Engineer: The target is a bacterial ribosomal-protein-alanine acetyltransferase: MLEVLVRKMLPRDVDQIMEIESVSFGPYHWSPQAFNSEMNNKLGHYITVIDKNSQKVIGYCGFWLIFDEAHITTIAVHPDYRKNSIGELLLQNMLKVGYENNAKWFTLEVRASNTSAQNLYYKYGFKSLGLRKKYYQDNEEDALIMWTENIWDSQFKENLQVLKDNLINKQIITLMS

The starting design is a 69-residue minibinder: MEAEADRFLRRLDRLYDRFSDSPELQQGVADVADFVLELDDLNGGGAPTQEQYDAIFQKIDNVIEAAKQ

Co-folded model of the target and the binder:
């Protein structure tokens, strides 16, 4: 059983975040200064997931809230913790923060080749509503532009509740600080 | 700075499209993009300083606040 803490990202997380970031995004990874600046950004809402036993950062994510639109800027899971539903946990907690801040829609850009991430987003009610050709400079890969429906719609909230119940059944224990 | 500039420019492009109904707000976004490019050139591709990051975010915030008017 993996026991985790989900909380606001803090400056002390950045060194361990960089271990994940560099492996996950290669030459296009964010700098430590970028994470520090994003945490101080008025628009930014950033979350870290900690393995309670090891005190290790195992995932992080965040978004810019622009009016009532939450634009996801990053989401990453430590490679050794993939297939533990940490990506789902991060997304559920971004939605929670979105509700707390009166967001109505979530949006993101995802590589056309990243089928795993796309399937996660479809599962959570994102739809592909656009395409940006040659969006990623490293390999000129296209991006899908994905949007949720209004997250306050009853259908969205009902689907989210089912997904939250399913994640609890995987015995991931979340402590919010 | 080249990867960092690209990150900001991609986000600013989304904001530019968001303000498609306001040439004034689009110009505000374009001015931030120009500032990012000037900093990238000034830094010779090196990472922005914390002060430079703060200035970029302040300019973005100013555009967002203007849009609320």
């Amino acid at each position: 059983m993996l026991e985790v803490l989900v909380r606001k990202m803090l400056p002390r997380d950045v060194d361990q975040i960089m271990e994940i970031e560099s492996v996950s995004f290669g030459p296009y990874h964010w700098s430590p200064q970028a994470f520090n600046s994003e945490m101080n950004n008025k628009l930014g809402h950033y979350i870290t997931v900690i393995d309670k036993n090891s005190q290790k950062v195992i995932g992080y994510c965040g978004f810019w809230l622009i009016f009532d639109e939450a634009h996801i800027t990053t989401i990453a899971v430590h490679p050794d913790y993939r297939k533990n539903s940490i990506g789902e946990l991060l997304l559920q907690n971004m939605l929670k923060v979105g509700y707390e801040n009166n967001a109505k829609w979530f949006t993101l850009e995802v590589r056309a080749s990243n089928t795993s991430a796309q399937n996660l987003y479809y599962k959570y009610g994102f739809k592909s509503l656009g395409l940006r050709k040659k969006y990623y400079q490293d390999n000129e890969e296209d991006a899908l532009i994905m949007w949720t429906e209004n997250i306050w719609d009853s259908q969205f909230k009902e689907n989210l509740q089912v997904l939250k119940d399913n994640l609890i059944n995987k015995q991931i224990i979340t402590l919010m600080s | 700075m080249e990867a960092e500039a690209d990150r900001f420019l991609r986000r600013l492009d989304r904001l530019y499209d968001r303000f498609s109904d306001s040439p004034e707000l689009q110009q505000g976004v374009a001015d931030v993009a120009d500032f990012v490019l000037e900093l990238d050139d000034l830094n010779g591709g090196g990472a922005p300083t914390q002060e430079q990051y703060d200035a970029i975010f302040q300019k973005i915030d100013n555009v967002i606040e203007a849009a609320k008017q």

How does it sit?

Analyst: Every structure here is a computed model of the complex, and every binding outcome is a prediction drawn from it, not a measurement. The binder uses two helices. Helix 1 presents a row of arginines to acidic and aromatic target residues, including Glu38, Glu69, Glu109, Trp30 and Trp64. Helix 3 lies along the target helix around Ser37 and reaches the target's Trp64 and Phe67.

Engineer: That is our template until a substitution improves on it. The first round is R10A. The binder's Arg10 rests against the target's Tyr135. What happens?

Analyst: The calculation disfavors it. Alanine only grazes the target's Tyr135 and Arg132, and the binder's Asp17 loses its salt bridge to that arginine. The short side chain probably leaves this patch poorly covered.

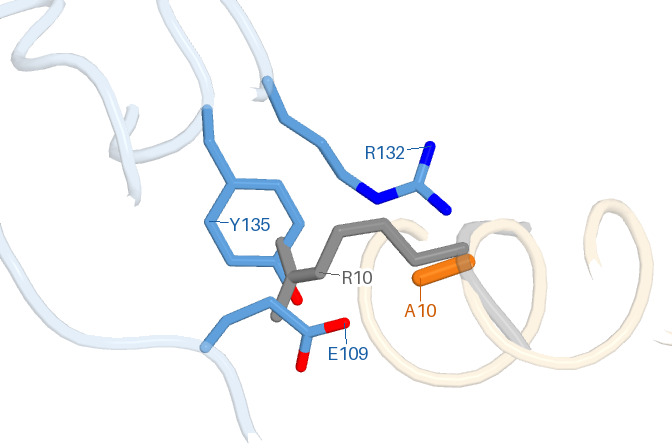
R10A near target Glu109, Arg132 and Tyr135, with the old binder overlaid on the new pose, the old side chain gray, the new orange and target residues blue. Throughout, dashed lines are the polar contacts of just the one model drawn; only those that persist from model to model count as bonds in the text.

Engineer: What about R10I, putting a larger hydrophobic group beside the same tyrosine?

Analyst: That is also expected to hurt. Isoleucine keeps contact with the target's Tyr135, which suggests that arginine's reach or polar tip matters beyond simple packing.

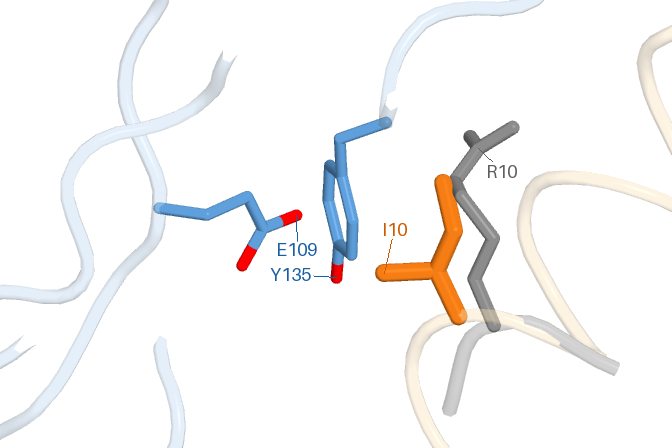
R10I beside target Glu109 and Tyr135.

Engineer: R7H replaces an arginine that lies against the target's Trp30 and forms a salt bridge with its Glu38.

Analyst: The calculation favors it, and it joins the template. Histidine hydrogen-bonds to the target's Glu38 and nestles among its Trp30, Trp64 and Thr73. A compact ring seems to suit this aromatic pocket while still giving the acid a partner.

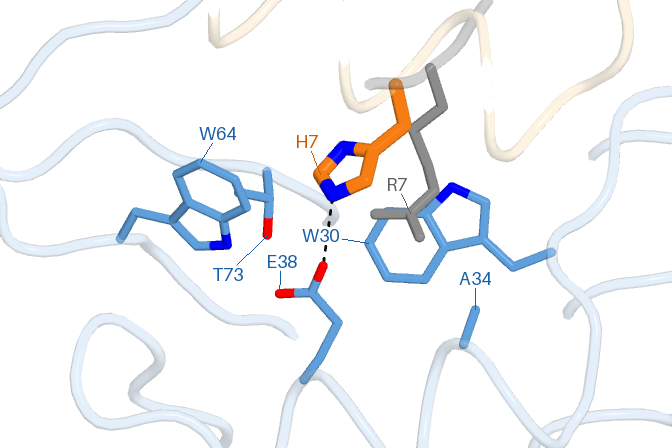
R7H among target Trp30, Glu38, Trp64 and Thr73.

Engineer: And D17A? The binder's Asp17 pairs with the target's Arg132.

Analyst: Predicted binding is about the same, so the template keeps aspartate. Alanine hardly reaches the arginine, implying that this salt bridge adds little overall.

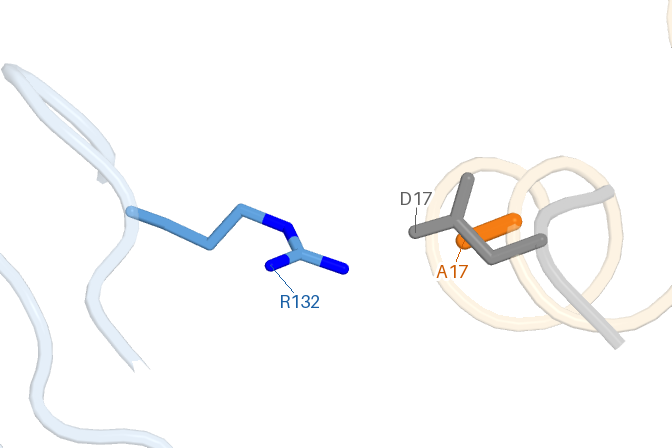
D17A beside target Arg132.

Engineer: On helix 3, F57D changes a ring that contacts the target's Ser37, Glu38, Asn41 and Trp64.

Analyst: It is strongly disfavored. Aspartate retains only a glancing contact with the target's Asn41. The likely costs are lost hydrophobic packing and a negative charge placed near the target's Glu38.

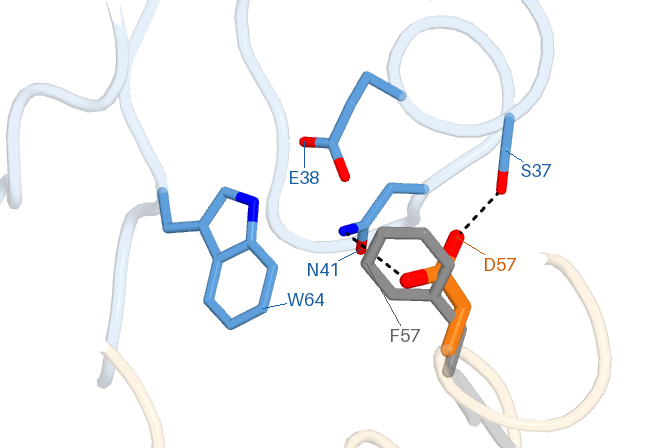
F57D with target Ser37, Glu38, Asn41 and Trp64.

Engineer: How does I64K fare? The binder's Ile64 sits against the target's Leu43 and Phe67.

Analyst: It is expected to hurt. Lysine touches both residues too, but it brings a charge to a greasy patch, where shedding water is probably costly.

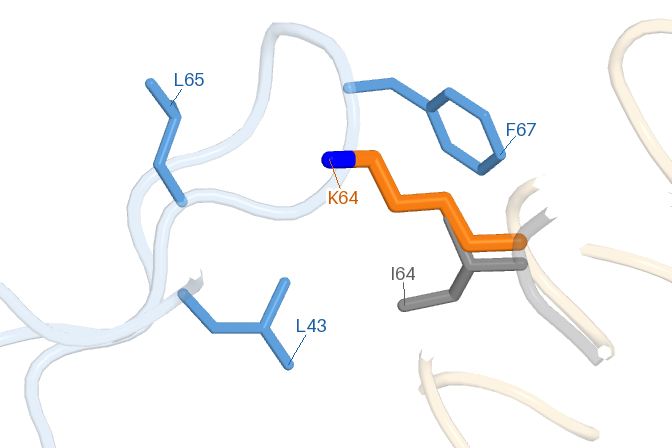
I64K near target Leu43, Leu65 and Phe67.

Engineer: E4K reverses a charge. The binder's Glu4 hydrogen-bonds to the side chain and backbone of the target's Ser31, and leans on its Trp30 and Ala34.

Analyst: The reversal is disfavored. Lysine gives up those contacts and merely brushes the target's His29. A carboxylate can accept hydrogen bonds where a charged amine cannot, which plausibly explains the loss.

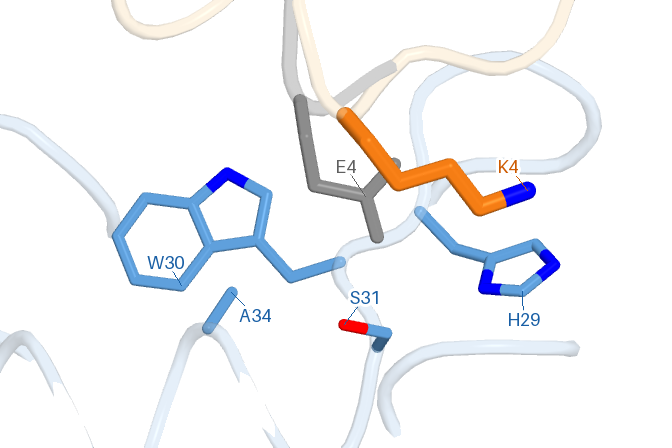
E4K with target His29, Trp30, Ser31 and Ala34.

Engineer: In D6F, the original aspartate only skims the target's Tyr135 and Gln137. What does a ring do there?

Analyst: The calculation is essentially indifferent, and the template stands. Phenylalanine settles against the target's Gln137, but covering this polar loop residue apparently earns little.

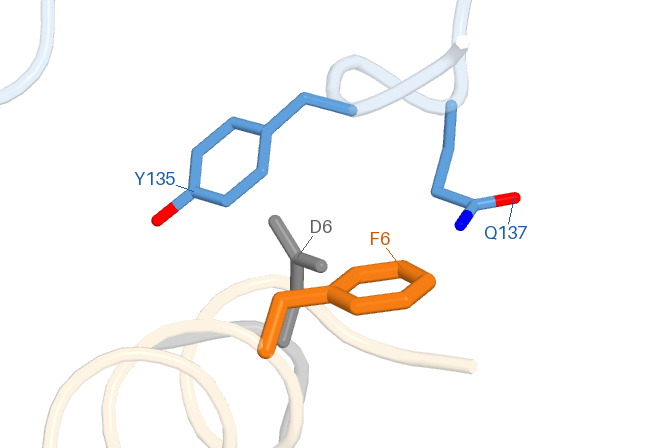
D6F near target Tyr135 and Gln137.

Engineer: What of F19R? The binder's Phe19 meets the target's Phe67.

Analyst: This is expected to hurt badly. Arginine finds no stable contact with the target, and the binder adopts a different pose. The contact between the two rings may help hold helix 1 in place.

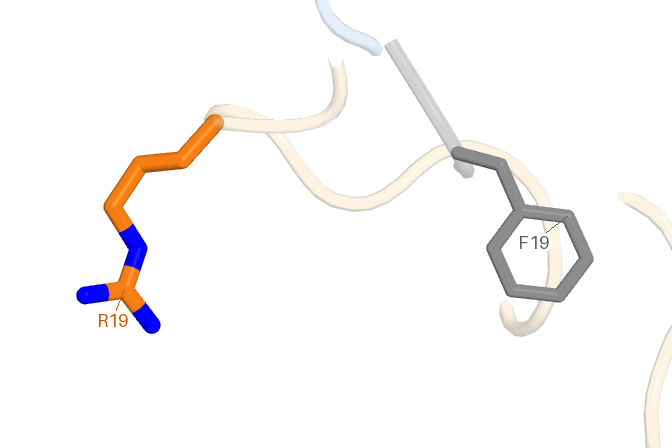
R19 replacing Phe19 in the binder's F19R substitution, with the old binder overlaid on the new pose and no target residue near enough to draw.

Engineer: R11M replaces an arginine that lies on the target's Trp64 and forms a salt bridge with its Glu109.

Analyst: The calculation heavily disfavors it. Methionine packs against the target's Trp64 and His71 but cannot pair with its Glu109. That charge pair appears to supply something packing cannot replace.

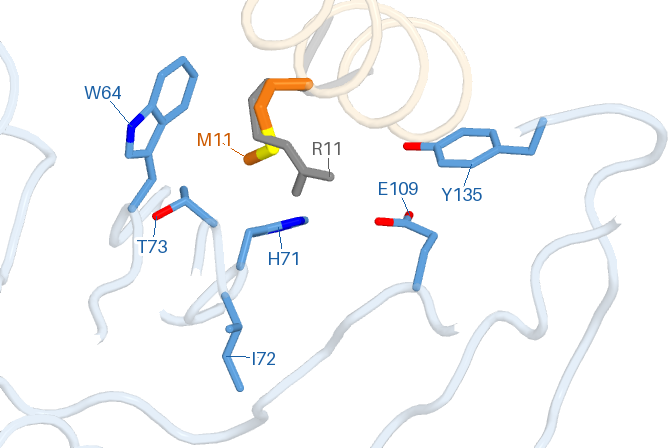
R11M among target Trp64, His71 and Glu109.

Engineer: Then R14Y. The binder's Arg14 also pairs with the target's Glu109, hydrogen-bonds to its Thr107, touches its His71 and sits near its Arg132.

Analyst: It is expected to help, and the template now carries it along with R7H. Tyrosine hydrogen-bonds to the target's Glu69 and fits against its His71 and Trp147. Ring packing, the new hydrogen bond and relief from a nearby positive charge may together outweigh the lost salt bridge.

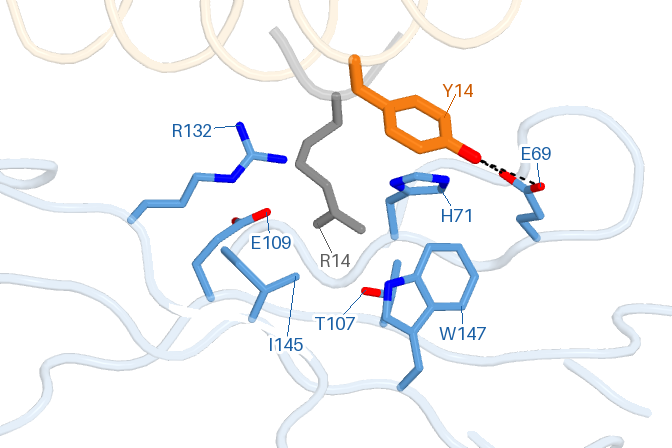
R14Y with target Glu69, His71, Glu109, Arg132 and Trp147.

Engineer: D61E lengthens an acid that scarcely reaches the target's Lys42 and Leu43.

Analyst: It is neither favored nor disfavored, so aspartate stays. Glutamate rests on the target's Lys42 and hydrogen-bonds to its backbone. Ordering a more flexible side chain may cancel that gain.

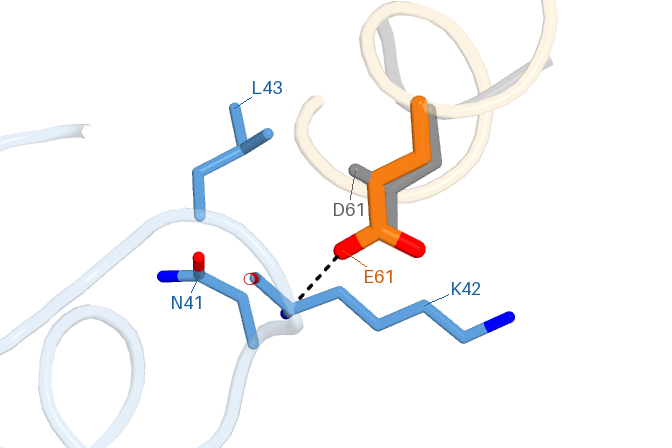
D61E near target Asn41, Lys42 and Leu43.

Engineer: And L15V? In this template, the binder's Leu15 has only faint contact with the target's Ile66.

Analyst: It is strongly disfavored, even though valine does pack against that isoleucine. The local contacts don't explain this. Valine is a poorer helix former than leucine and might disturb the binder itself; contacts lost at binder positions 3, 4 and 10 would fit that idea.

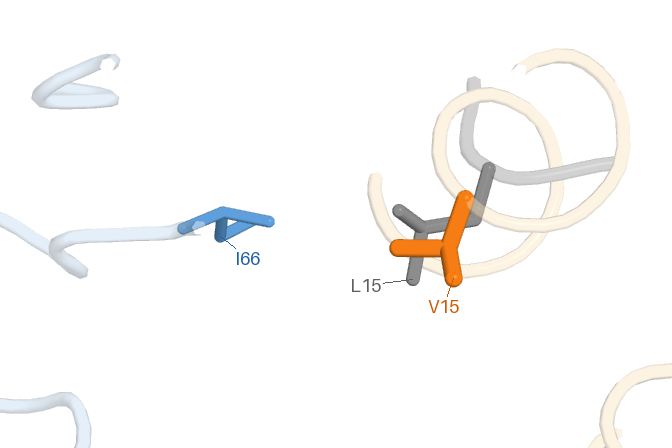
L15V beside target Ile66.

Engineer: Q50E puts a charge on a glutamine that touches the target's Gln33.

Analyst: The prediction hardly moves, and the template is unchanged. Glutamate keeps that contact and adds the target's Asn36. These neutral polar neighbors seem to accept amide and acid alike.

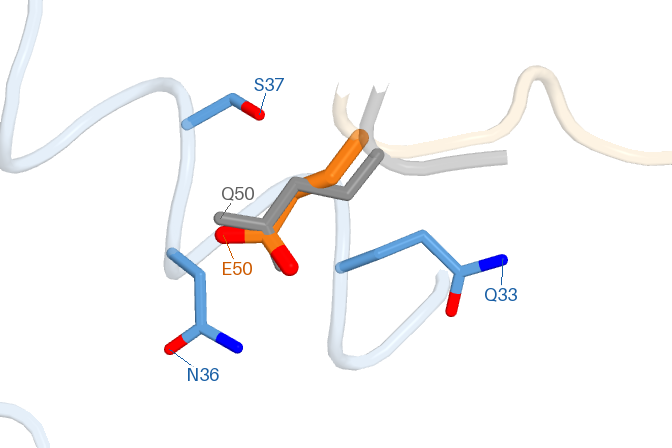
Q50E with target Gln33, Asn36 and Ser37.

Engineer: R10W returns to the binder's Arg10, which now lies against the target's Tyr135 and Tyr136.

Analyst: Tryptophan is expected to hurt. It spreads over the target's Glu109, Arg132, Tyr135 and Ile145, yet the broader contact brings no benefit. Taken with alanine and isoleucine, this suggests a preference for a long, flexible, positively charged side chain.

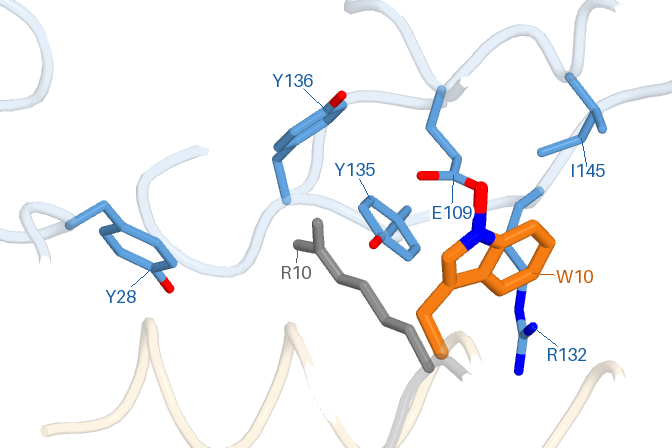
R10W among target Glu109, Arg132, Tyr135, Tyr136 and Ile145.

Engineer: F57L revisits the phenylalanine that contacts the target's Ser37, Glu38, Asn41 and Trp64. How does this round go?

Analyst: Leucine is favored and enters the template. It keeps the target's Ser37, Asn41 and Trp64 as neighbors, while the binder's Asp61 gains a salt bridge to the target's Lys42. Given the aspartate result, the site seems to need a hydrophobic group, and a smaller one may let the helix seat more comfortably.

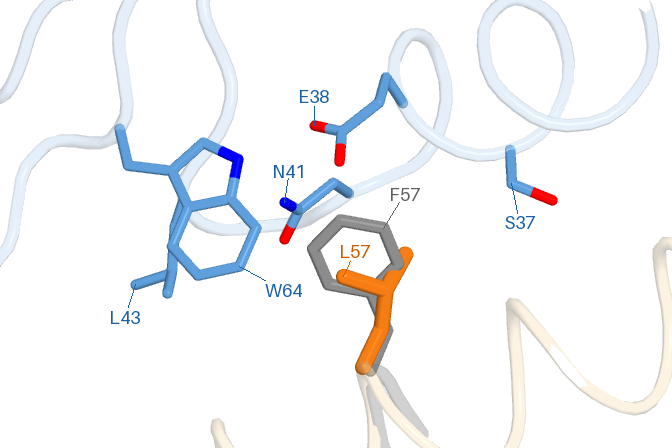
F57L with target Ser37, Glu38, Asn41 and Trp64.

Engineer: I60Y changes an isoleucine one turn along, which also touches the target's Trp64.

Analyst: The calculation disfavors it. Tyrosine still meets the tryptophan, but the binder's Arg11 loses its salt bridge to the target's Glu109, and the binder's Ile64 parts from the target's Leu43. The larger ring probably displaces its neighbors.

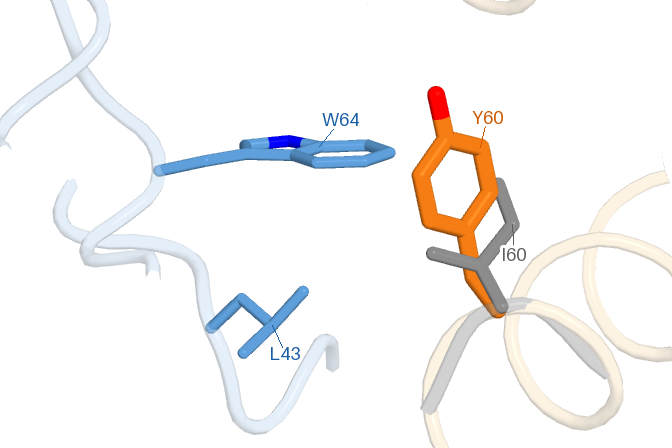
I60Y near target Leu43 and Trp64.

Engineer: What about D6E? The binder's Asp6 now touches the target's Gln137 and hydrogen-bonds to it.

Analyst: No real change is expected, so it is not carried forward. Glutamate keeps those contacts and adds a hydrogen bond to the same residue's backbone. As with phenylalanine, extra contact with this loop seems to count for little.

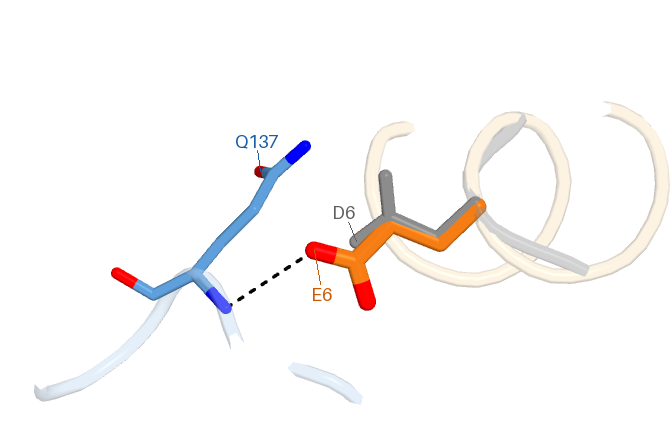
D6E beside target Gln137.

Engineer: Which design comes out best overall?

Analyst: The template carrying R7H, R14Y and F57L. The calculation favors it by a large margin over the start, and its interface is predicted with confidence.

Its sequence is: MEAEADHFLRRLDYLYDRFSDSPELQQGVADVADFVLELDDLNGGGAPTQEQYDAILQKIDNVIEAAKQ

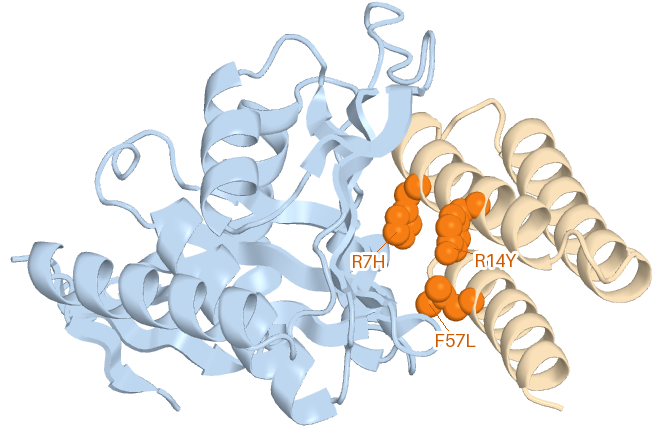
The whole final complex, with the target pale blue, the binder pale orange and the side chains that differ from the start as orange spheres.

Engineer: So what does this target want from a binder?

Analyst: The predictions favor well-fitted hydrophobic side chains over the target's Trp64, Leu43 and Phe67. On the binder, that means leucine at 57, isoleucine at 60 and 64, and phenylalanine at 19. Leucine is also strongly preferred to valine at binder position 15, possibly for the sake of the helix.

Around that patch, they favor specific polar partners: the binder's Glu4 accepting hydrogen bonds from the target's Ser31, the binder's Arg11 pairing with the target's Glu109, and the binder's Arg10 lying along the target's Tyr135. At binder positions 7 and 14, they prefer rings that can also hydrogen-bond, histidine and tyrosine respectively, each set among target aromatics with an acid in reach.

They disfavor the charges tried at binder positions 19, 57 and 64, a bulky ring at 60, a reversed charge at 4, and nonpolar replacements at 10 or 11. Binder positions 6, 17, 50 and 61 tolerate the substitutions tried but gain nothing from them, so an added contact alone is a poor guide to predicted binding.